Side-chain edits to a minibinder for a DUF5405 protein

The starting design is a 76-residue minibinder that lays two helices against a DUF5405 domain-containing protein from Bacillales.

Target sequence: MKVRVEGNIFIESDERQFVIKEYTGGTDNKGREISKTLGYYPKIQHCLNHFKTMKIKESTATTLSELRQDIKRIEEYIKTVMPD

Starting binder: SNNYAGESKAERRARILFNKGYTQGLIDGLKMTLKRIVEKAGKMSKAEAKEAEELAKDIEKLEEKANRTFDRKLNQ

Predicted complex (target, then binder):
Amino acid sequence: MKVRVEGNIFIESDERQFVIKEYTGGTDNKGREISKTLGYYPKIQHCLNHFKTMKIKESTATTLSELRQDIKRIEEYIKTVMPD
Amino acid sequence: SNNYAGESKAERRARILFNKGYTQGLIDGLKMTLKRIVEKAGKMSKAEAKEAEELAKDIEKLEEKANRTFDRKLNQ
Repeated sequence: MKVRVEGNIFIESDERQFVIKEYTGGTDNKGREISKTLGYYPKIQHCLNHFKTMKIKESTATTLSELRQDIKRIEEYIKTVMPD
Repeated sequence: SNNYAGESKAERRARILFNKGYTQGLIDGLKMTLKRIVEKAGKMSKAEAKEAEELAKDIEKLEEKANRTFDRKLNQ
């Protein structure tokens, strides 16, 4: 299983666990895509907590007006991932 | 809906759960940022305080709508 979450960040699974990976856009000598493992988790809910922490750190709004624009960006994200 | 080729039921569920958690993280970030802006401002004008209160309400409404949207898709 391989599920895109945001940009180059994916959640992949095998029989036993979930892995959060970031693909950097390059390839190695064997033609495999280069990735950075961000975490291994036995349950998908653990991955949700990881992403929560990541997004808290990514907020750059410093004014109320910028924060209102961030709300709009989140609304657009929801429409992108759940179109109806 | 936005489908990936070859996506199983389990993969679809995992994707929706990740999108839900990601969205909740963004919303929690909004809550923390609003608190930080208000705290850094010290004294706020009546207009600024009203806008901050309206933002807090809008963030809560976004959270409720987002949860309803994702939970509905998970139950399909």

The binder's first helix runs from the target's strand residues V3 and V5, past L48 and F51, to L64 and L67. Its second helix returns along target L64, I71, I74 and M82. The interface is largely hydrophobic, with salt bridges to target K52 and R68. None of these binders has been made or assayed, so structures and outcomes alike are predictions. Each variant is built on the best design so far, the parent.

1. The first edit is G to I at position 25, in the first helix, where the glycine only grazes target K52, K55 and I56. For binding, the edit is predicted to be beneficial. The isoleucine packs against target L48, K52 and K55, probably filling space beside the leucine and the aliphatic stems of the lysines. Although binder N19 loses its hydrogen bond to target Y77, this variant becomes the parent.

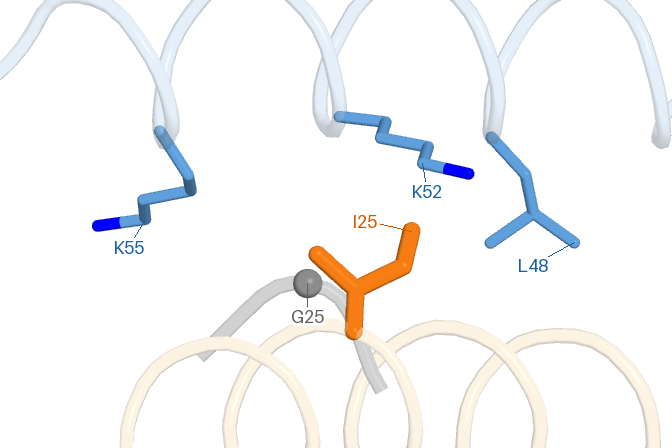
G to I at position 25 beside target L48, K52 and K55, with the old side chain gray, the new one orange and target residues blue. Only one of the repeated predictions is pictured each time, with dashes for its possible hydrogen bonds; the text follows the consensus of the predictions, so the two can differ.

2. Y to F at position 4 alters a loop residue that hydrogen-bonds to the backbone of target V81. Predicted affinity stays about where it was, and the parent is kept. Lacking the hydroxyl, phenylalanine finds no lasting contact, so that bond seems to contribute little.

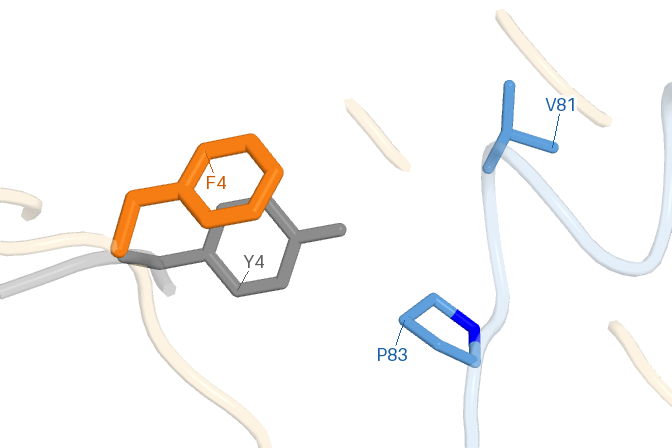
Y to F at position 4, near target V81 and P83.

3. Y to E at position 22 comes with L to V at position 62. The tyrosine lies against target V5, F51 and Y77 and hydrogen-bonds to E6; the leucine, in the second helix, touches target I74. Affinity is estimated to be lower than the parent's. The glutamate contacts target F51, K55 and Y77 but brings its negative charge close to E6, while the valine meets target E75. Repulsion and lost aromatic packing are plausible causes, though neither edit is isolated.

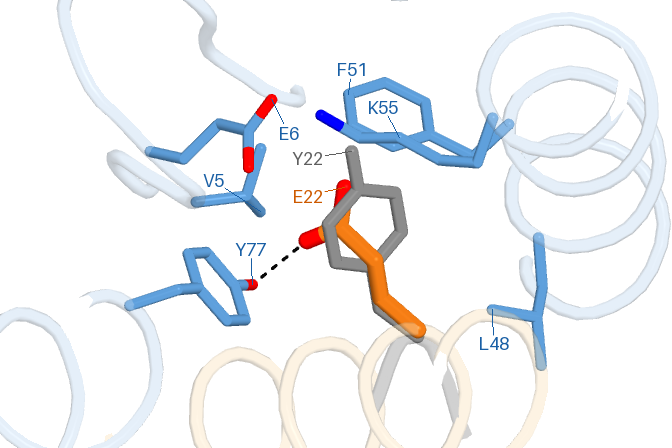
Y to E at position 22, among target E6, F51, K55 and Y77.

4. N to W at position 3 changes a loop residue with no steady partner, and L to V at position 26 shortens one resting on target K55 and I74. The modelled association is essentially unaltered. The tryptophan finds no partner either, and the valine keeps only target I74. Binder T23 now also reaches that isoleucine, which may compensate.

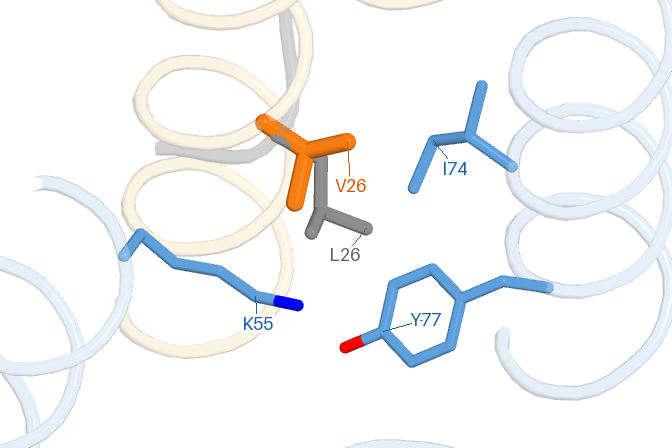
L to V at position 26, with target K55, I74 and Y77.

5. R to A at position 15 is paired with T to V at position 33. The arginine touches target V3, and the threonine target A61 and L67. The complex is expected to form about as readily as before. Both replacements keep those partners, suggesting that these contacts need neither the charge nor the hydroxyl.

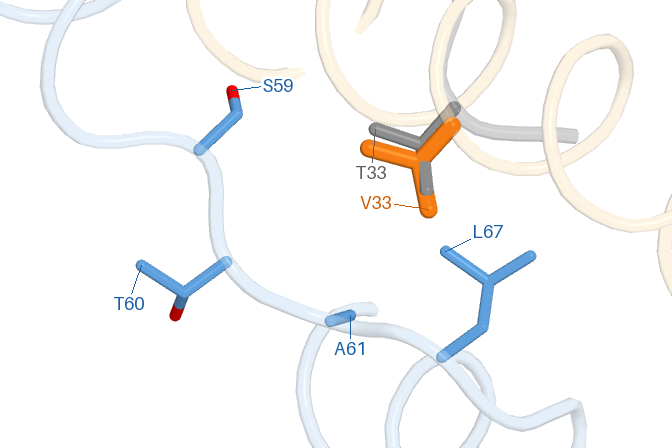
T to V at position 33, with target S59, A61 and L67.

6. In the second helix, E to I at position 54 accompanies L to P at position 55. The glutamate hardly reaches target R68, while the leucine sits against target L64 and R68. This variant is predicted to be affinity-lowering. Both new residues only brush the target, and binder E51 and A52 lose contact with target L64. Proline lacks the amide hydrogen a helix needs, so local distortion is a likely contributor.

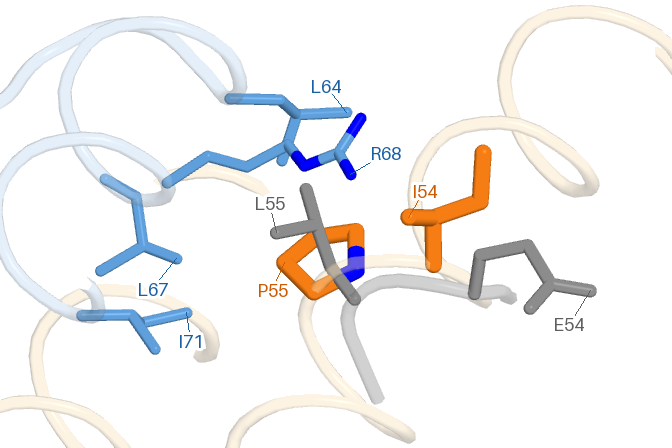
L to P at position 55 and E to I at position 54, facing target L64, L67, R68 and I71.

7. E to S at position 11 joins Y to N at position 22. The glutamate skims target M1; the tyrosine contacts target V5, E6, F51 and Y77. The pair is computed to be detrimental to binding. Serine remains marginal, while asparagine touches target F51 and hydrogen-bonds to Y77 but gives up V5 and E6. Since asparagine is uncharged, losing the ring may be costly even without repulsion.

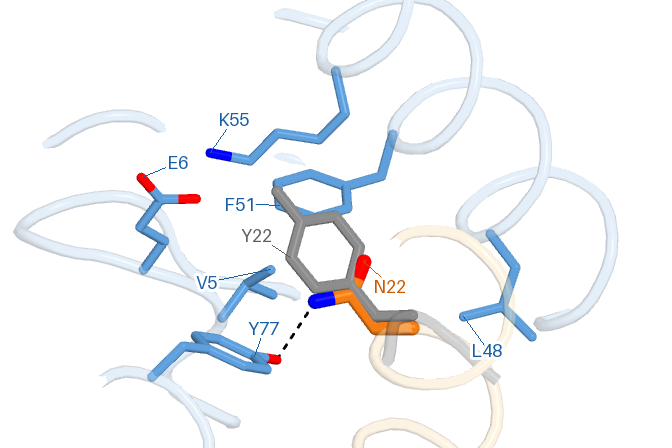
Y to N at position 22, among target V5, E6, F51 and Y77.

8. T to N at position 33 replaces the side chain lying on target A61 and L67. Computed affinity holds roughly steady. The asparagine exchanges that packing for a hydrogen bond to target S59, apparently an even trade beside this target loop.

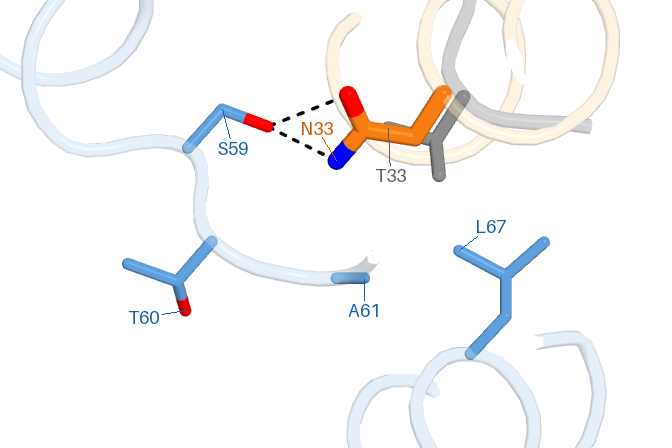
T to N at position 33, near target S59, A61 and L67.

9. T to S at position 23 removes a methyl group from a residue touching target I78. Estimated affinity is close to the parent's. Serine still reaches that isoleucine, which may be why the methyl is scarcely missed.

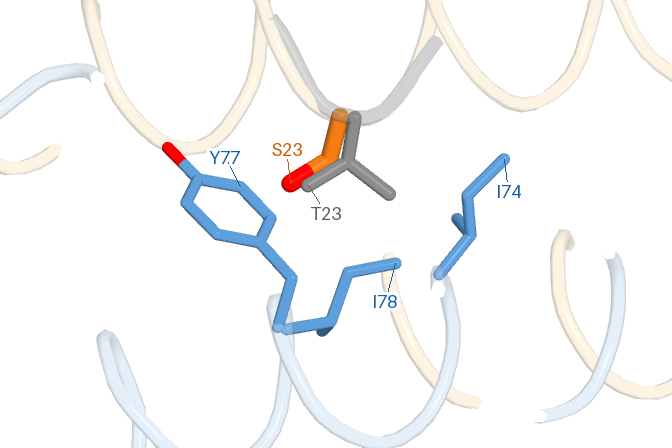
T to S at position 23, with target I74, Y77 and I78.

10. Y to E at position 4 comes with R to F at position 15. The tyrosine bonds to the backbone of target V81, and the arginine leans on target V3. Together the edits weaken the predicted association. The glutamate has no stable contact, while the phenylalanine touches target V3, V81 and M82. The contacts do not readily explain this, since variant 2 loses the same backbone bond harmlessly.

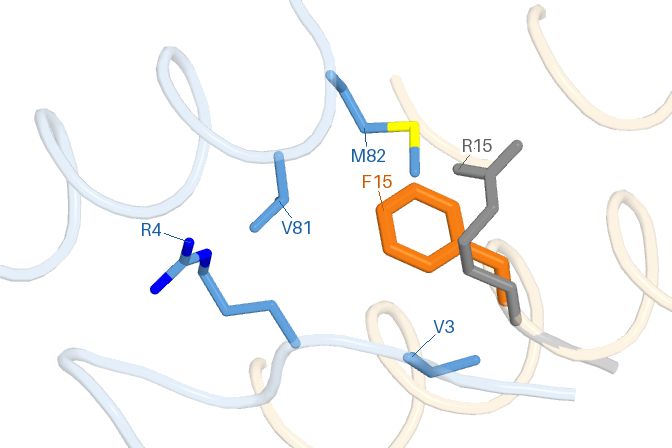
R to F at position 15, near target V3, V81 and M82.

11. Y to Q at position 22 replaces, on its own, the ring that meets target V5, E6, F51 and Y77. The complex is predicted to form less readily. Glutamine lies against target L48, F51, K52 and Y77, but loses V5 and the hydrogen bond to E6. A flexible amide seems a poor substitute for a ring that bridges the target's strand and helices.

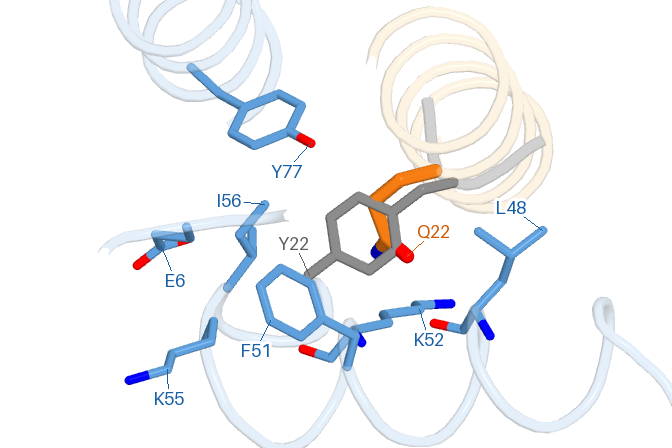
Y to Q at position 22, among target E6, L48, F51, K52 and Y77.

12. I to S at position 25 is combined with A to L at position 52. The isoleucine covers target L48, K52 and K55, and the alanine touches target L64. The prediction classes this variant as affinity-lowering. Serine retains only target K52, and leucine gains no new partner. Lost nonpolar bulk at position 25 would agree with variant 1, though the leucine may contribute too.

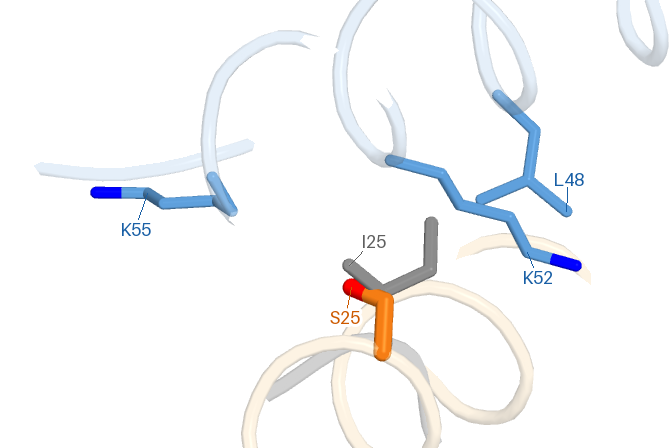
I to S at position 25, beside target L48, K52 and K55.

13. N to K at position 19 changes a first-helix residue in contact with target V81 and M82. The computed effect on binding is neutral. The lysine reaches target V3 instead, presumably swapping one modest contact for another.

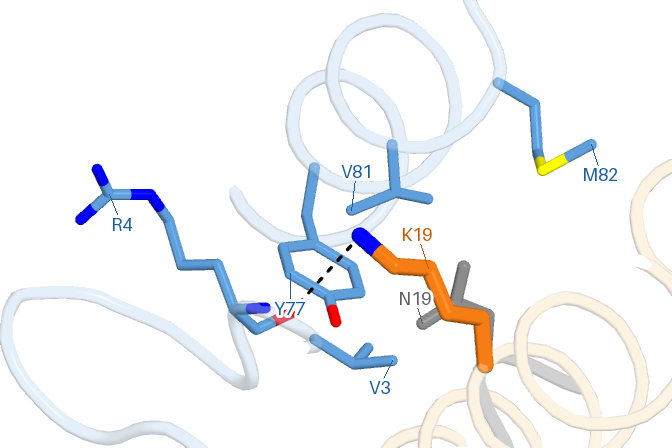
N to K at position 19, with target V3, V81 and M82.

14. E to D at position 11 accompanies R to F at position 15. The glutamate just brushes target M1, and the arginine rests on target V3. Predicted affinity falls. Aspartate makes no persistent contact, while phenylalanine touches target V3 and M82. Both variants carrying this phenylalanine fare worse, whereas the one with alanine does not, so a rigid ring may fit poorly here. It is never tried alone, however.

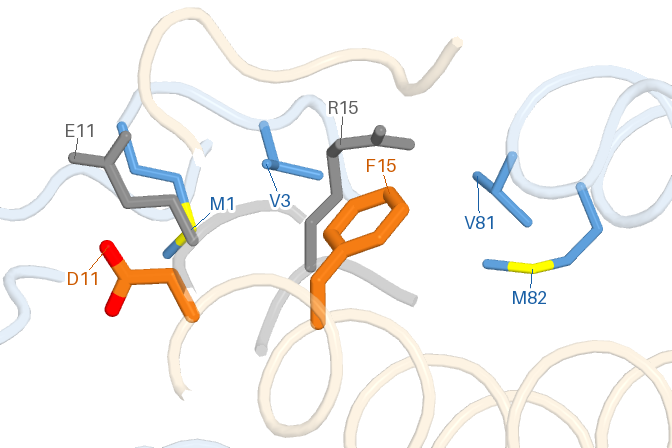
R to F at position 15 and E to D at position 11, near target M1, V3, V81 and M82.

15. I to V at position 16 is paired with R to S at position 36. The isoleucine touches target M82, and the arginine hydrogen-bonds to the backbone of target A61. Affinity is estimated to be near the parent's. Valine keeps its partner and serine has none, suggesting that this backbone bond is dispensable.

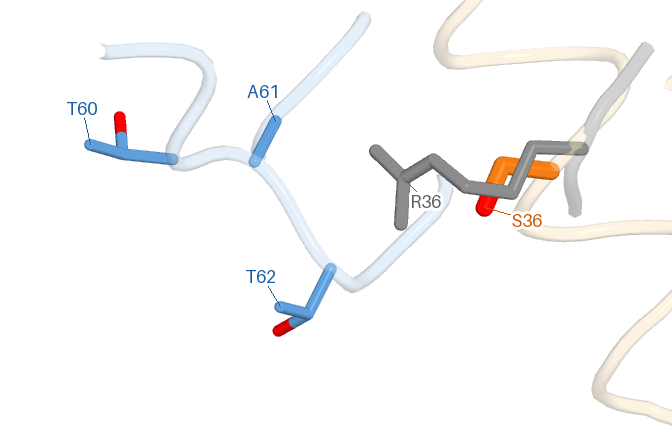
R to S at position 36, beside target T60, A61 and T62.

16. Y to H at position 22 comes with A to E at position 66. The tyrosine engages target V5, E6, F51 and Y77, while the alanine scarcely meets target I78. The modelled association is little changed, so the parent is still variant 1. Histidine packs against and hydrogen-bonds to target Y77, and the glutamate stays peripheral. Despite its fewer partners, an aromatic ring may preserve something that glutamate, asparagine and glutamine cannot at position 22.

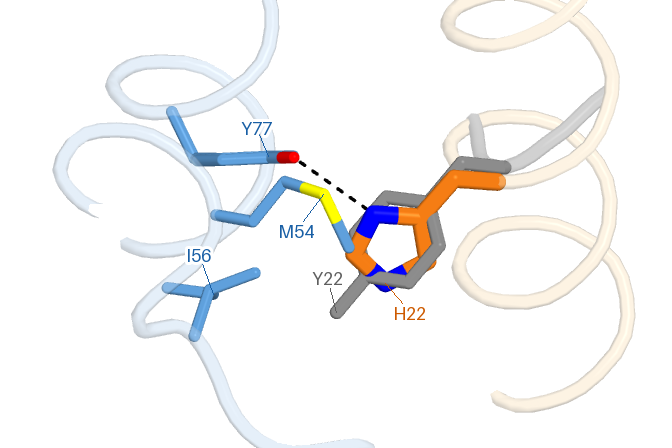
Y to H at position 22, with the old binder laid onto the new pose, near target M54, I56 and Y77.

17. T to V at position 23 joins G to L at position 29, both in the first helix. The threonine touches target I78, and the glycine has no regular partner. The complex is predicted to form far more readily, and both edits are kept. Valine packs against target Y77 and I78, while leucine covers target K55 and I56. Binder Y4 also gains contact with target V3 and a hydrogen bond to the backbone of target R4. Greater hydrophobic burial probably explains the gain, but the credit cannot be divided between the edits.

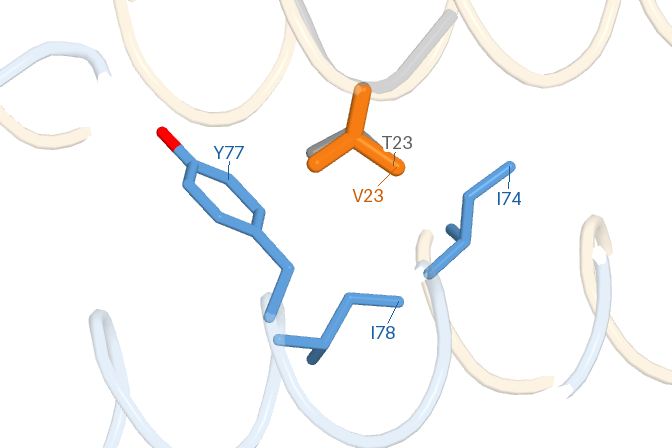
T to V at position 23, with target I74, Y77 and I78.

The best design is variant 17, which differs from the start by I25, V23 and L29. Its interface is confidently modelled, and it is predicted to bind far better than the starting design.

Final binder: SNNYAGESKAERRARILFNKGYVQILIDLLKMTLKRIVEKAGKMSKAEAKEAEELAKDIEKLEEKANRTFDRKLNQ

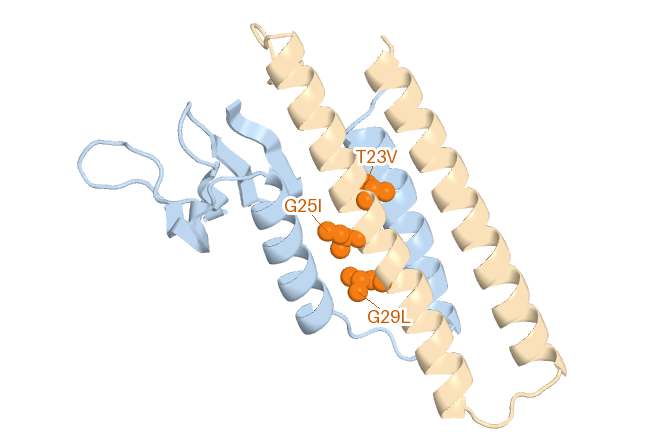
The final complex, with the target pale blue, the binder pale orange and side chains that differ from the start as orange spheres.

For this target, the predictions favor a continuous nonpolar face on the binder's first helix. Aliphatic side chains suit position 25, against target L48 and K52, and positions 23 and 29 taken together, against target Y77, I78, K55 and I56. Position 22 favors an aromatic ring: tyrosine also bonds to target E6, and histidine appears tolerated. Binder F18, L30, L34 and I37 extend this face, though they are never varied. The second helix supplies L55 against target L64, and the acidic E51 and D58 opposite target R68.

Individual hydrogen bonds from binder positions 4, 33 and 36 seem to matter little. The predictions argue against glycine at 25 and nonaromatic polar residues at 22 and, on the evidence of paired edits only, against serine at 25, proline at 55 and phenylalanine at 15.